# Substitutions in a nanobody designed against a Bacillus YolD-like protein

The target was a YolD-like family protein from Bacillus.

Target sequence: MLPEHVARLNPIIDEQQAEEFEAAIAYAMSVNKPLIFSIYESGVVNQLKGFTQYINYEKKMLHIKELSDDIHFVLLDDIVGVSYD

Starting nanobody, numbered sequentially rather than by an antibody scheme: EVQLQASGGGLVQAGGSLRLSCAASRSIISILEWGWYRQAPGKQRELVASIDVNGPKIYPDSVKGRFAISRDNAENTVYLQMNSLKPEDTAVYYCNTRGLFTNDFWGQGTQVTVSS

Folding the sequences together gives this model.
């Protein structure tokens, strides 16, 4: 039996996930704690651990600072997971 | 479903003060950004104050130093203290929450009328 070609899922999150991700980000920012973000890009999901420093609502982008002080700019549309450390 | 309930409007003489409040109907544990907007007849709705989850506040020059926004996360409530009111502050005032992955929500307005 040949492996079936598995179409990659669009990283559209559902309403419950949206509420959960948003609550986690809001809480973590309020208590200055890092989160683990799962970032989907070009068919690959990578994890990024960092502090949300700024939310750009116009560009729909997060500024995430790693513990190393590197700053990542992450589009909201690329976020498919948010969890606590 | 989240509903925002704004209150505290009314009629006040110039130089007076009012305090607006806006509460979310459902217990939303964390809200990223609250905002107050106003709209006078025939004008576009404009930002009056905003406050994000970390506490940074934004005011346009027209109200800076006279208005103060604050939030009570435990009560899911935002406040707008309006001091030194002027007739040009007359408007319907609206509160909102700005969502990141979720929708923005808007409250029904509360009328503020400042007489000379």

All structures and binding outcomes described here were computed, and none was measured.

## Trial 1: Leu100Ile + Thr102Lys

Carrying Leu100Ile + Thr102Lys, the binder was predicted to bind far worse than the starting design, which remained the template (the best design so far). In the binder's CDR3 loop, Leu100 had nestled against target Glu22, Ile25, Ile55, Leu62 and Leu76, while Thr102 hydrogen-bonded to Glu22. The variant could not be placed reliably on the target. Isoleucine branches closer to the backbone than leucine, and lysine replaces a compact hydroxyl-bearing side chain with a long charged one, so either could have spoiled the fit.

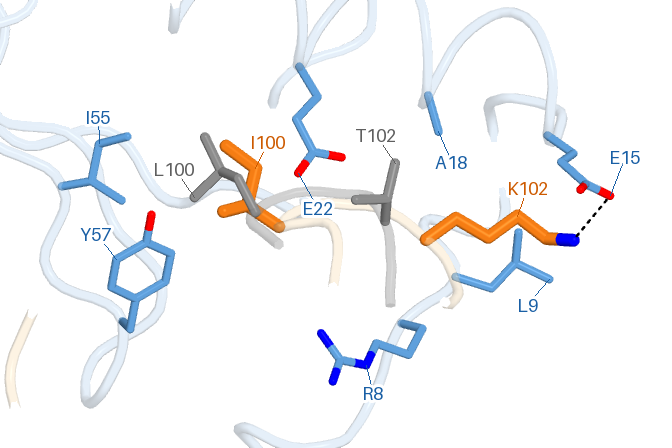
Leu100Ile + Thr102Lys near target Ala18, Glu22, Ile55 and Tyr57, with old side chains in gray, new ones in orange and target residues in blue. Each close-up shows one of several predicted models, with close polar atoms joined by dashes; the text counts only contacts that most of the models share.

## Trial 2: Phe101Ile

After Phe101Ile, the binder was expected to hold the target much more loosely than the template did. The ring of this CDR3 residue had occupied a largely hydrophobic pocket formed by target Ile13, Ala18, Phe21, Glu22, Ile25, Leu76 and Ile79. With isoleucine, no dependable binding arrangement emerged. Hydrophobicity alone was apparently insufficient, perhaps because a smaller, branched side chain could not fill the space of a flat ring.

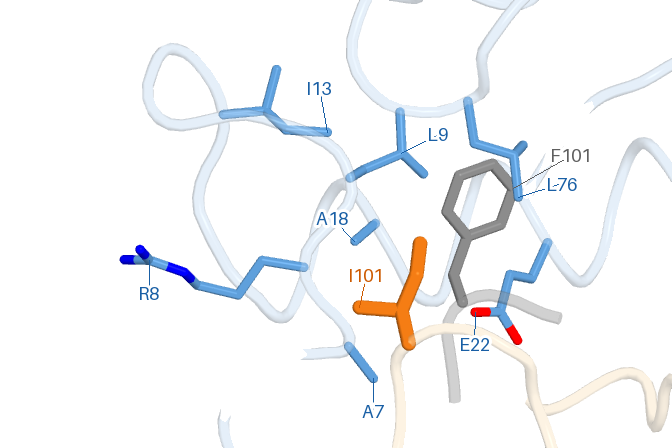
Phe101Ile with target Ile13, Ala18, Glu22 and Leu76.

## Trial 3: Arg98Ala

Our model suggested that Arg98Ala hindered recognition of the target. Binder Arg98, in CDR3, had lain against target Tyr57, and trimming it to a methyl group left the binder's placement uncertain. A long, positively charged side chain can offer an aromatic ring both a hydrocarbon surface and a favorable charge, and alanine probably lost that support.

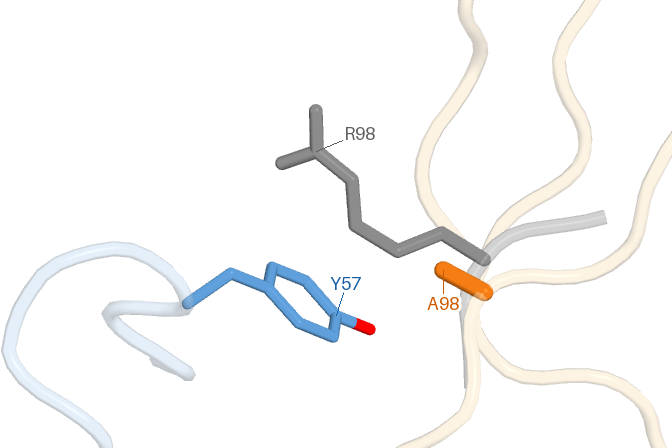
Arg98Ala beside target Tyr57.

## Trial 4: Arg98Lys

When Arg98Lys was applied, predicted binding persisted essentially unchanged, and the template kept its arginine. Lysine rested against target Tyr57 as arginine had. Together with the alanine result, this suggested that length, positive charge or both mattered more than arginine's particular guanidinium group.

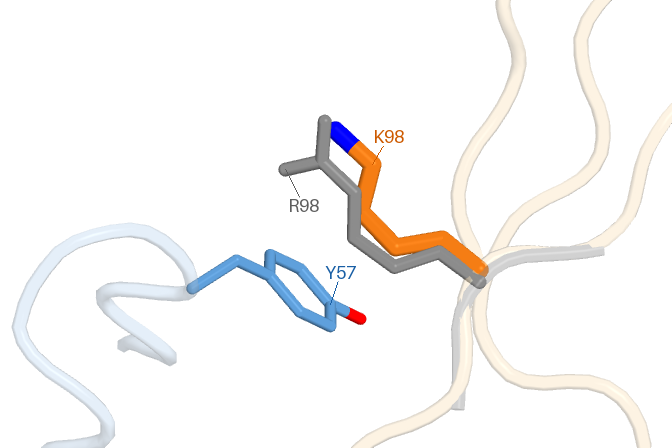
Arg98Lys beside target Tyr57.

## Trial 5: Leu32Ile

There was reason to expect that Leu32Ile made binding weaker. Binder Leu32, in CDR1, had fitted between Glu22 and Ala26 on a target helix and Ile55 on a target strand, whereas the variant had no well-defined position. Because the two side chains are isomers, the likely cause was shape: moving the branch can alter both packing and backbone preference.

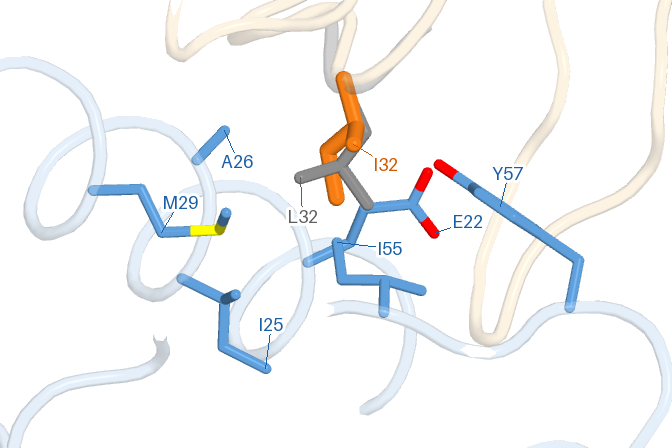
Leu32Ile among target Glu22, Ile25, Ala26 and Ile55.

## Trial 6: Glu33Lys

Carrying Glu33Lys, the binder was improved in predicted binding and became the new template. This CDR1 position touched target Tyr57 both before and after, so its contacts alone did not explain the gain. A positive charge may have suited the aromatic ring and the neighboring target Glu58 better than a negative one.

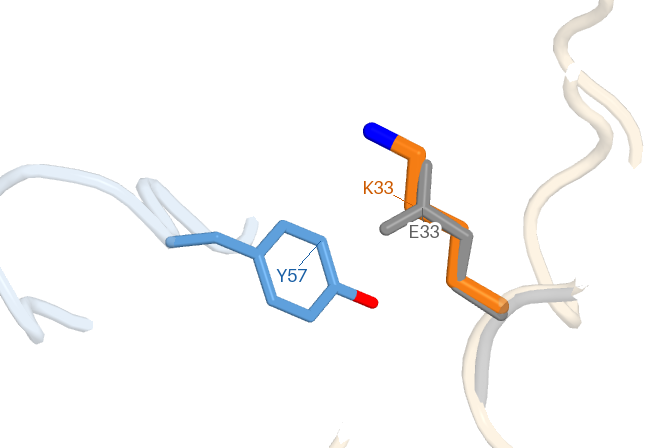
Glu33Lys beside target Tyr57.

## Trial 7: Ile29Phe + Lys33Ala + Asn54Met + Arg98Glu

After Ile29Phe + Lys33Ala + Asn54Met + Arg98Glu, the modelled binder held on more loosely than the template did. Binder position 29 still made no lasting contact, and Met54 in CDR2 settled against target Met29. Binder Ala33 and Glu98 both still reached target Tyr57, but the salt bridge from Arg98 to target Glu58 was gone. Removing positive charges and adding a negative one near that glutamate was a plausible cause, although no substitution was isolated. None was kept.

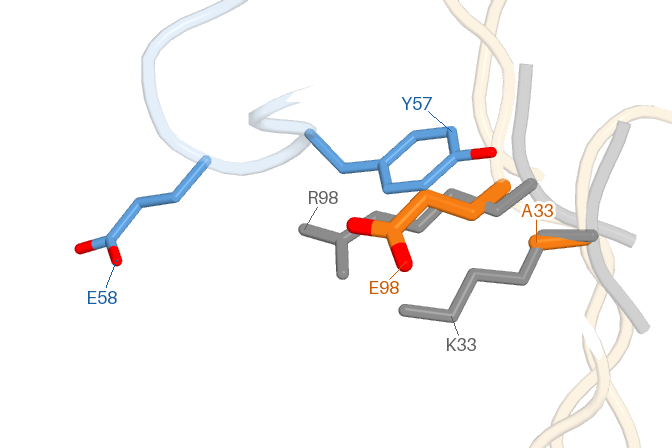
Arg98Glu + Lys33Ala with target Tyr57 and Glu58.

## Trial 8: Ser30Asp + Leu32Ile + Arg98Glu + Leu100Trp

Our model suggested that Ser30Asp + Leu32Ile + Arg98Glu + Leu100Trp severely hindered recognition. In the template, Ser30 met target Ala23, Arg98 paired with target Glu58, and the leucines at 32 and 100 both touched target Ile55. The variant yielded no trustworthy complex. Leu32Ile had already been unfavorable alone, and the added negative charges or the bulky tryptophan may have compounded the damage.

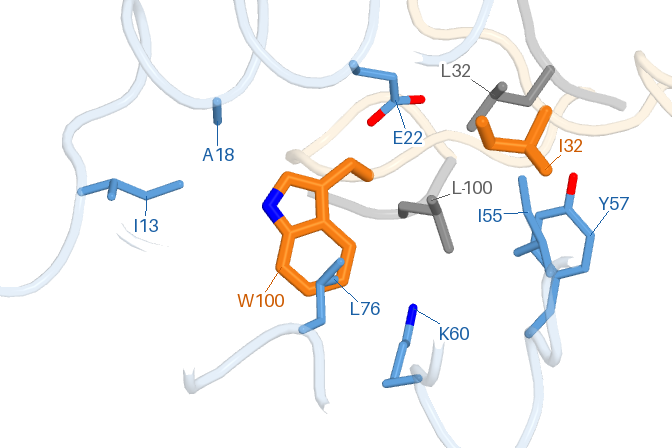
Leu100Trp + Leu32Ile, with the variant laid onto the template's pose, near target Glu22, Ile55, Tyr57 and Leu76.

## Trial 9: Asn54Phe

When Asn54Phe was applied, binding was predicted to weaken. Binder Asn54 had only grazed target Met29 and Gln53, while phenylalanine made firmer contact with Met29. That added packing did not account for the loss, but the site may favor a side chain capable of hydrogen bonding.

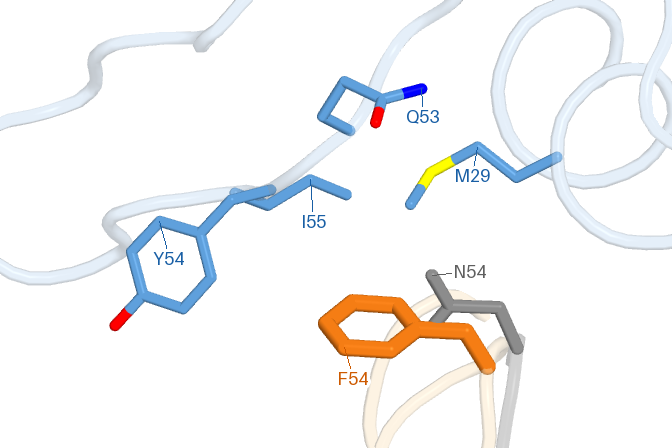
Asn54Phe with target Met29, Gln53, Tyr54 and Ile55.

## Trial 10: Val53Ile + Phe101Arg

There was reason to expect that Val53Ile + Phe101Arg made binding weaker. In CDR2, binder Ile53 kept valine's contacts with target Ala26 and Met29 and added Ile55. Binder Arg101 formed a salt bridge with target Asp77, but retained only Ala18 and Leu76 from the pocket and lost the backbone hydrogen bond to Glu22. The binder shifted, its Leu32 leaving the interface as its Ile31 moved in. The new contacts probably could not compensate for a poorly filled hydrophobic pocket.

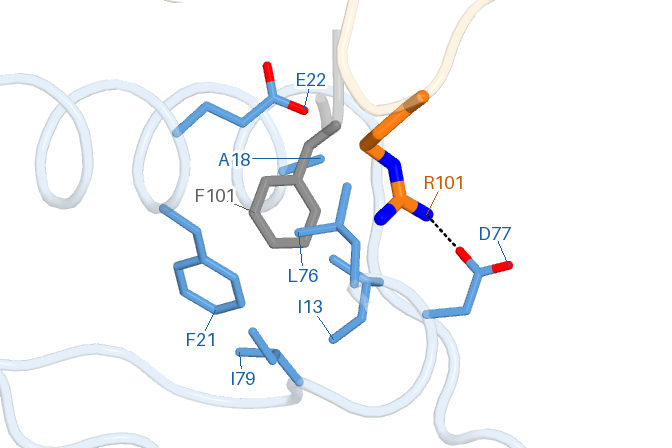
Phe101Arg with target Ala18, Phe21, Glu22, Leu76 and Asp77.

## Trial 11: Ile29Leu + Asn54Arg + Pro56Asn + Arg98Lys

Carrying Ile29Leu + Asn54Arg + Pro56Asn + Arg98Lys, the binder was predicted to bind better, and all four substitutions entered the template. Binder Arg54 lay along target Met29 and hydrogen-bonded to the backbone of Met29, Thr52 and Gln53. Arginine suits such a site because it carries several hydrogen-bond donors on a long arm.

Binder Leu29 gained contact with target Glu19, Asn56 stayed off the interface, and Lys98 kept target Tyr57 but lacked the salt bridge to Glu58. The bonds from Arg54 were an attractive explanation, though this trial could not apportion the credit.

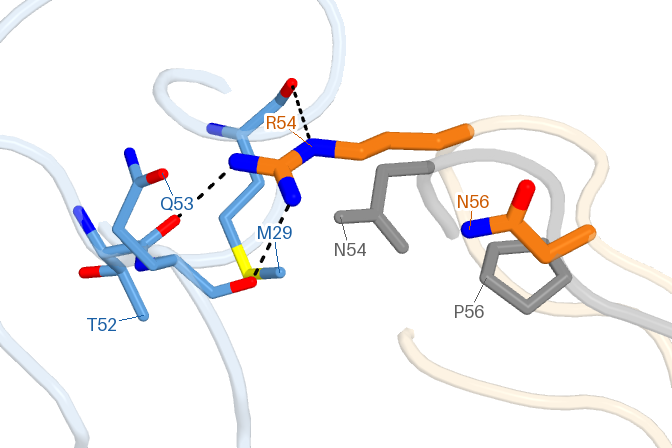
Asn54Arg + Pro56Asn with target Met29, Thr52 and Gln53.

## Trial 12: Ser30Val + Lys33Trp + Arg54Phe + Lys98Phe

After Ser30Val + Lys33Trp + Arg54Phe + Lys98Phe, the binder was expected to hold on far more loosely than the template did. No reliable docking was found. Every substitution exchanged a polar side chain for a more hydrophobic one, removing the hydroxyl near target Ala23, the donors to the target backbone and both lysines near target Tyr57. Lost polar interactions and crowding could each have contributed.

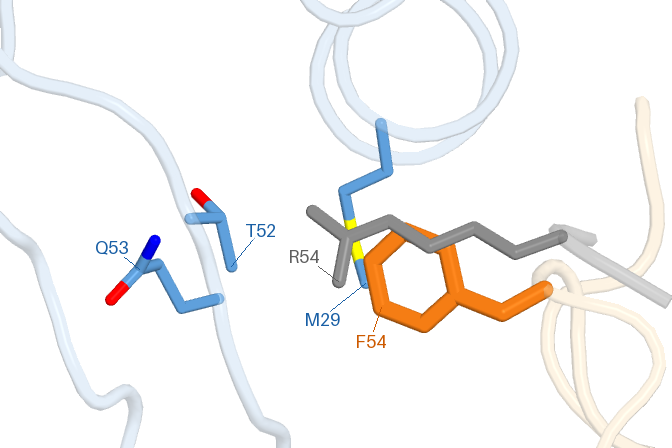
Arg54Phe with target Met29, Thr52 and Gln53.

## Trial 13: Arg54Phe

Our model suggested that Arg54Phe alone hindered recognition. The ring leaned against target Met29, Tyr54 and Ile55 but could not reproduce arginine's hydrogen bonds, and binder Val53 lost touch with target Ala26. Phenylalanine had now fared worse than both asparagine and arginine here, supporting the inference that hydrogen-bonding ability was worth more than extra hydrophobic surface.

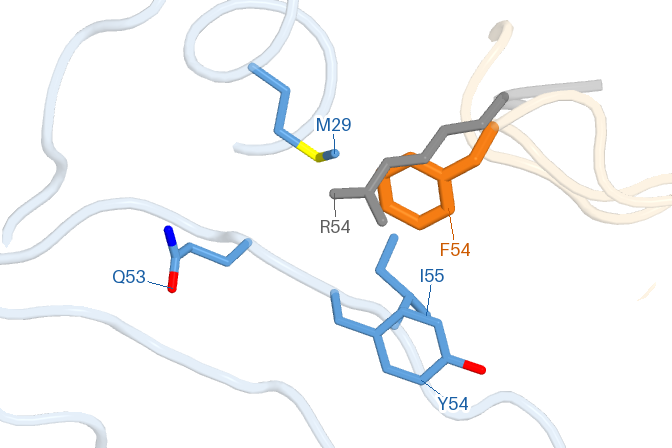
Arg54Phe, with the old binder laid onto the new pose, near target Met29, Gln53, Tyr54 and Ile55.

## Trial 14: Phe101Gly

When Phe101Gly was applied, computed binding weakened sharply. Glycine left no side chain to fill the pocket around target Phe21, Ile25 and Leu76, and the binder no longer had a convincing position. Glycine may also have made CDR3 more flexible. Like isoleucine and arginine, it could not stand in for the ring.

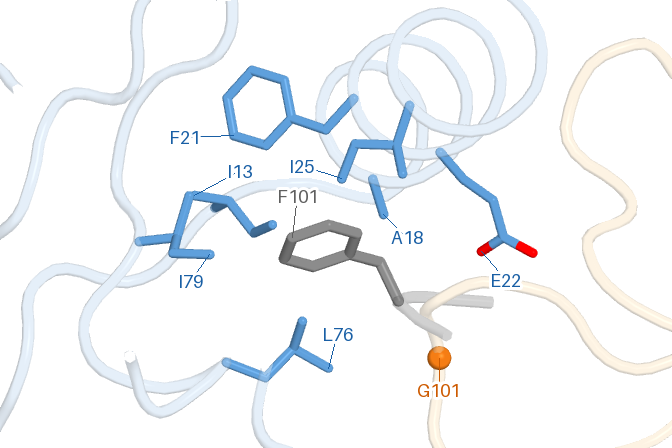
Phe101Gly, with the variant laid onto the template's pose, among target Ile13, Phe21, Ile25, Leu76 and Ile79.

## Trial 15: Trp34Met + Asn103Pro

There was reason to expect that Trp34Met + Asn103Pro made binding much stronger, and the pair joined the template. Neither position, in CDR1 and CDR3 respectively, made steady contact with the target before or after. Elsewhere, binder Glu1 gained a backbone hydrogen bond to target Glu19, the backbones of binder Leu29 and target Tyr27 became hydrogen-bonded, and binder Leu32 reached target Ile25. Binder Leu29 let go of target Glu19, as did Leu100 of target Leu62.

The benefit was therefore probably indirect. Proline restricts the backbone and may have steadied CDR3, while the smaller methionine may have let CDR1 settle differently. Their separate contributions remained unknown.

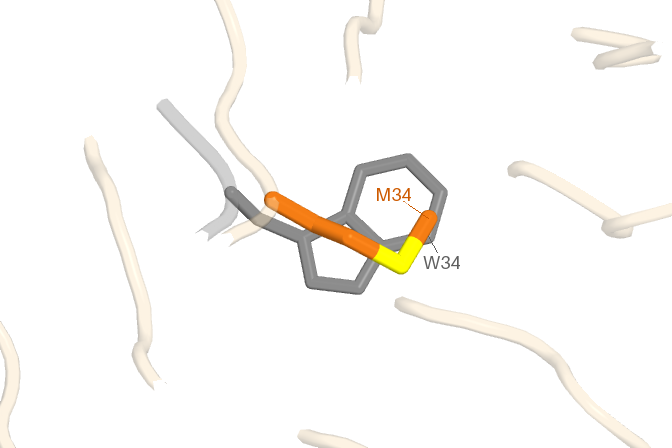
Trp34Met, with no target residue close enough to be drawn.

## Trial 16: Arg54Ser + Thr102Ser

Carrying Arg54Ser + Thr102Ser, the binder was greatly impaired in predicted binding relative to the template. Binder Ser54 only brushed target Met29 and lost the bonds to the backbone of Thr52 and Gln53. Binder Ser102 preserved the hydrogen bonds to target Glu22 but, lacking threonine's methyl group, no longer fitted snugly against Ala18, Glu19 and Glu22. Binder Lys33 also left target Tyr57, while Leu29 gained a backbone hydrogen bond to target Ser30. Polarity without the original reach or shape seemed insufficient at one or both sites.

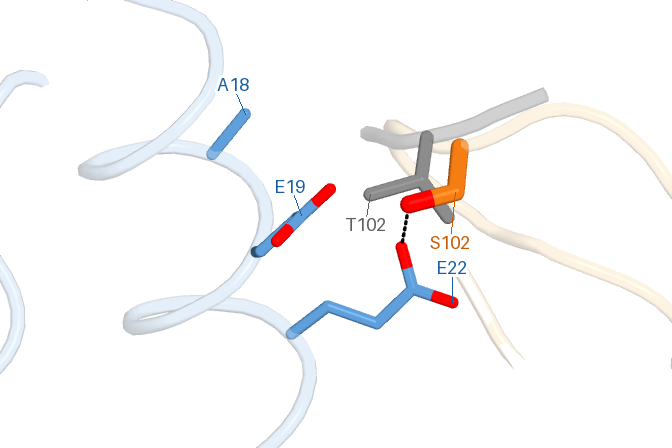
Thr102Ser with target Ala18, Glu19 and Glu22.

## Trial 17: Arg26His + Thr102Leu

After Arg26His + Thr102Leu, the modelled binder held on much more loosely than the template did. Binder Arg26, in CDR1, had already lost its original salt bridge to target Glu19, and histidine scarcely reached that residue. Binder Leu102 maintained the packing against target Ala18, Glu19 and Glu22 but lost the hydrogen bonds to Glu22. Other contacts rearranged, and the backbone bonds from binder Glu1 and Leu29 disappeared. Read with the previous trial, this suggested that threonine supplied both useful packing and a useful hydroxyl, although position 102 was never changed alone.

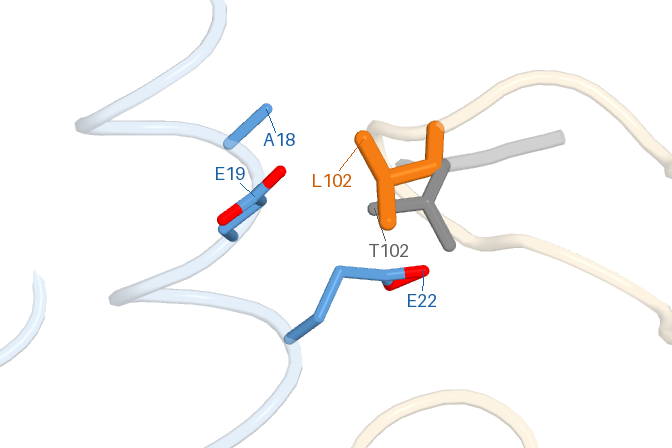
Thr102Leu with target Ala18, Glu19 and Glu22.

## Trial 18: Arg26His + Ser30Trp + Lys98Ile + Leu100Trp

Our model suggested that Arg26His + Ser30Trp + Lys98Ile + Leu100Trp strongly hindered recognition. Binder His26 made no lasting contact, Trp30 extended to target Tyr27, and Trp100 reached target Lys60 and Met61 while giving up its packing against Glu22. Binder Ile98 only skimmed target Glu22 and Tyr57, and binder Glu1 lost its bond to target Glu19. The larger side chains touched new residues, but possibly at the expense of the existing fit.

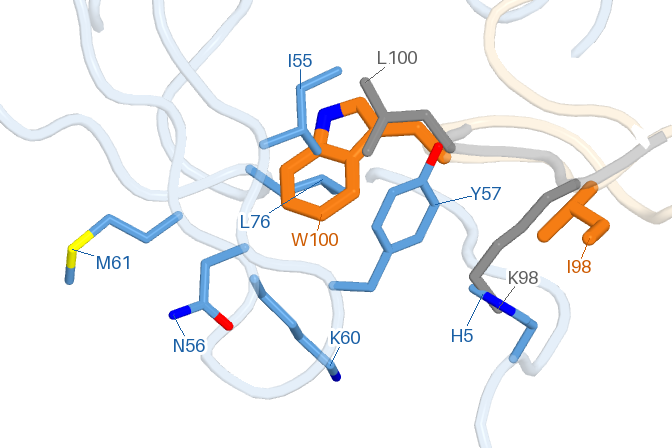
Leu100Trp + Lys98Ile with target Ile55, Tyr57, Lys60, Met61 and Leu76.

## Trial 19: Leu29Ile + Ser30Arg + Ile31Val + Leu100His

When Leu29Ile + Ser30Arg + Ile31Val + Leu100His was applied, binding was predicted to weaken greatly. Binder residues 29, 30 and 31 had faced target Tyr27, Ala23 and, marginally, Ala26, while Leu100 sat against target Glu22, Ile55, Tyr57 and Leu76. The variant's position could not be established. A polar histidine in that mostly hydrophobic patch, or a reshaped CDR1, could have been responsible.

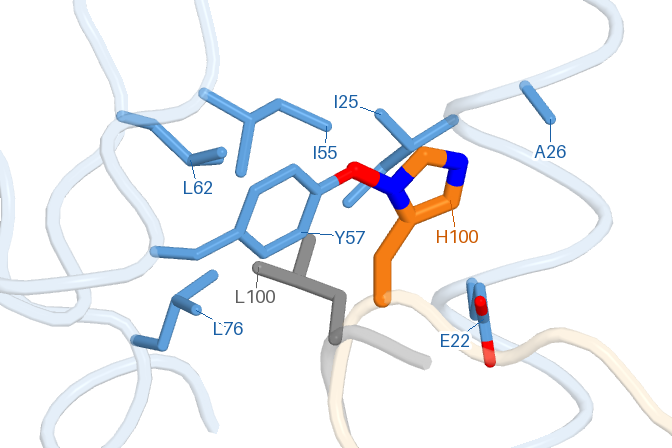
Leu100His among target Glu22, Ile25, Ile55, Tyr57 and Leu76.

## The final design

The best design was the template from trial 15, with a confidently modelled interface and far better predicted binding than the start. It carried Ile29Leu + Glu33Lys + Trp34Met + Asn54Arg + Pro56Asn + Arg98Lys + Asn103Pro.

Final sequence: EVQLQASGGGLVQAGGSLRLSCAASRSILSILKMGWYRQAPGKQRELVASIDVRGNKIYPDSVKGRFAISRDNAENTVYLQMNSLKPEDTAVYYCNTKGLFTPDFWGQGTQVTVSS

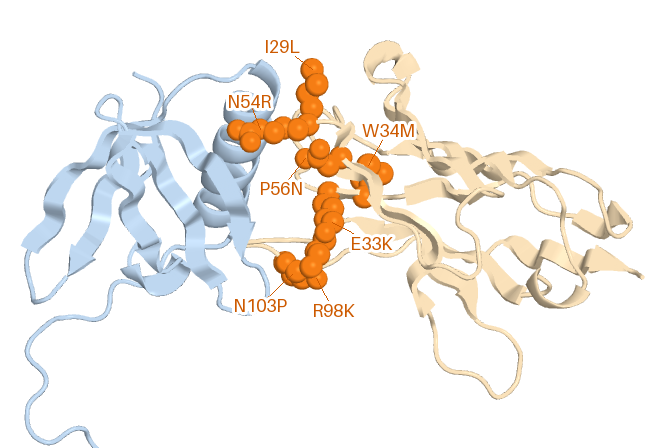
The whole final complex, with the target in pale blue, the binder in pale orange and side chains that differ from the start as orange spheres.

## What this target wants from a binder

The predictions favored a closely fitted CDR3, with Phe101 filling the target's hydrophobic pocket, Leu100 against target Ile55 and Leu76, and Thr102 offering both a hydroxyl and a methyl group. All three made backbone hydrogen bonds to target Glu22. The evidence was firmest for Phe101, the only one of them changed alone.

Around that core, the predictions favored leucine at binder position 32, long positive side chains at 33 and 98 beside target Tyr57, and arginine at 54 to reach the backbone of target Thr52 and Gln53. They also favored binder Met34 and Pro103 as a pair, probably for their influence on loop shape.

They disfavored replacing the ring at binder position 101 with a smaller or charged group, moving the branch at 32, truncating 98 and placing phenylalanine at 54. Combinations containing glutamate at 98, or any tested replacement at 100 or 102, also fared poorly. Added bulk often brought new contacts without improving predicted binding, so matching shape and hydrogen-bond partners appeared to be the better guide.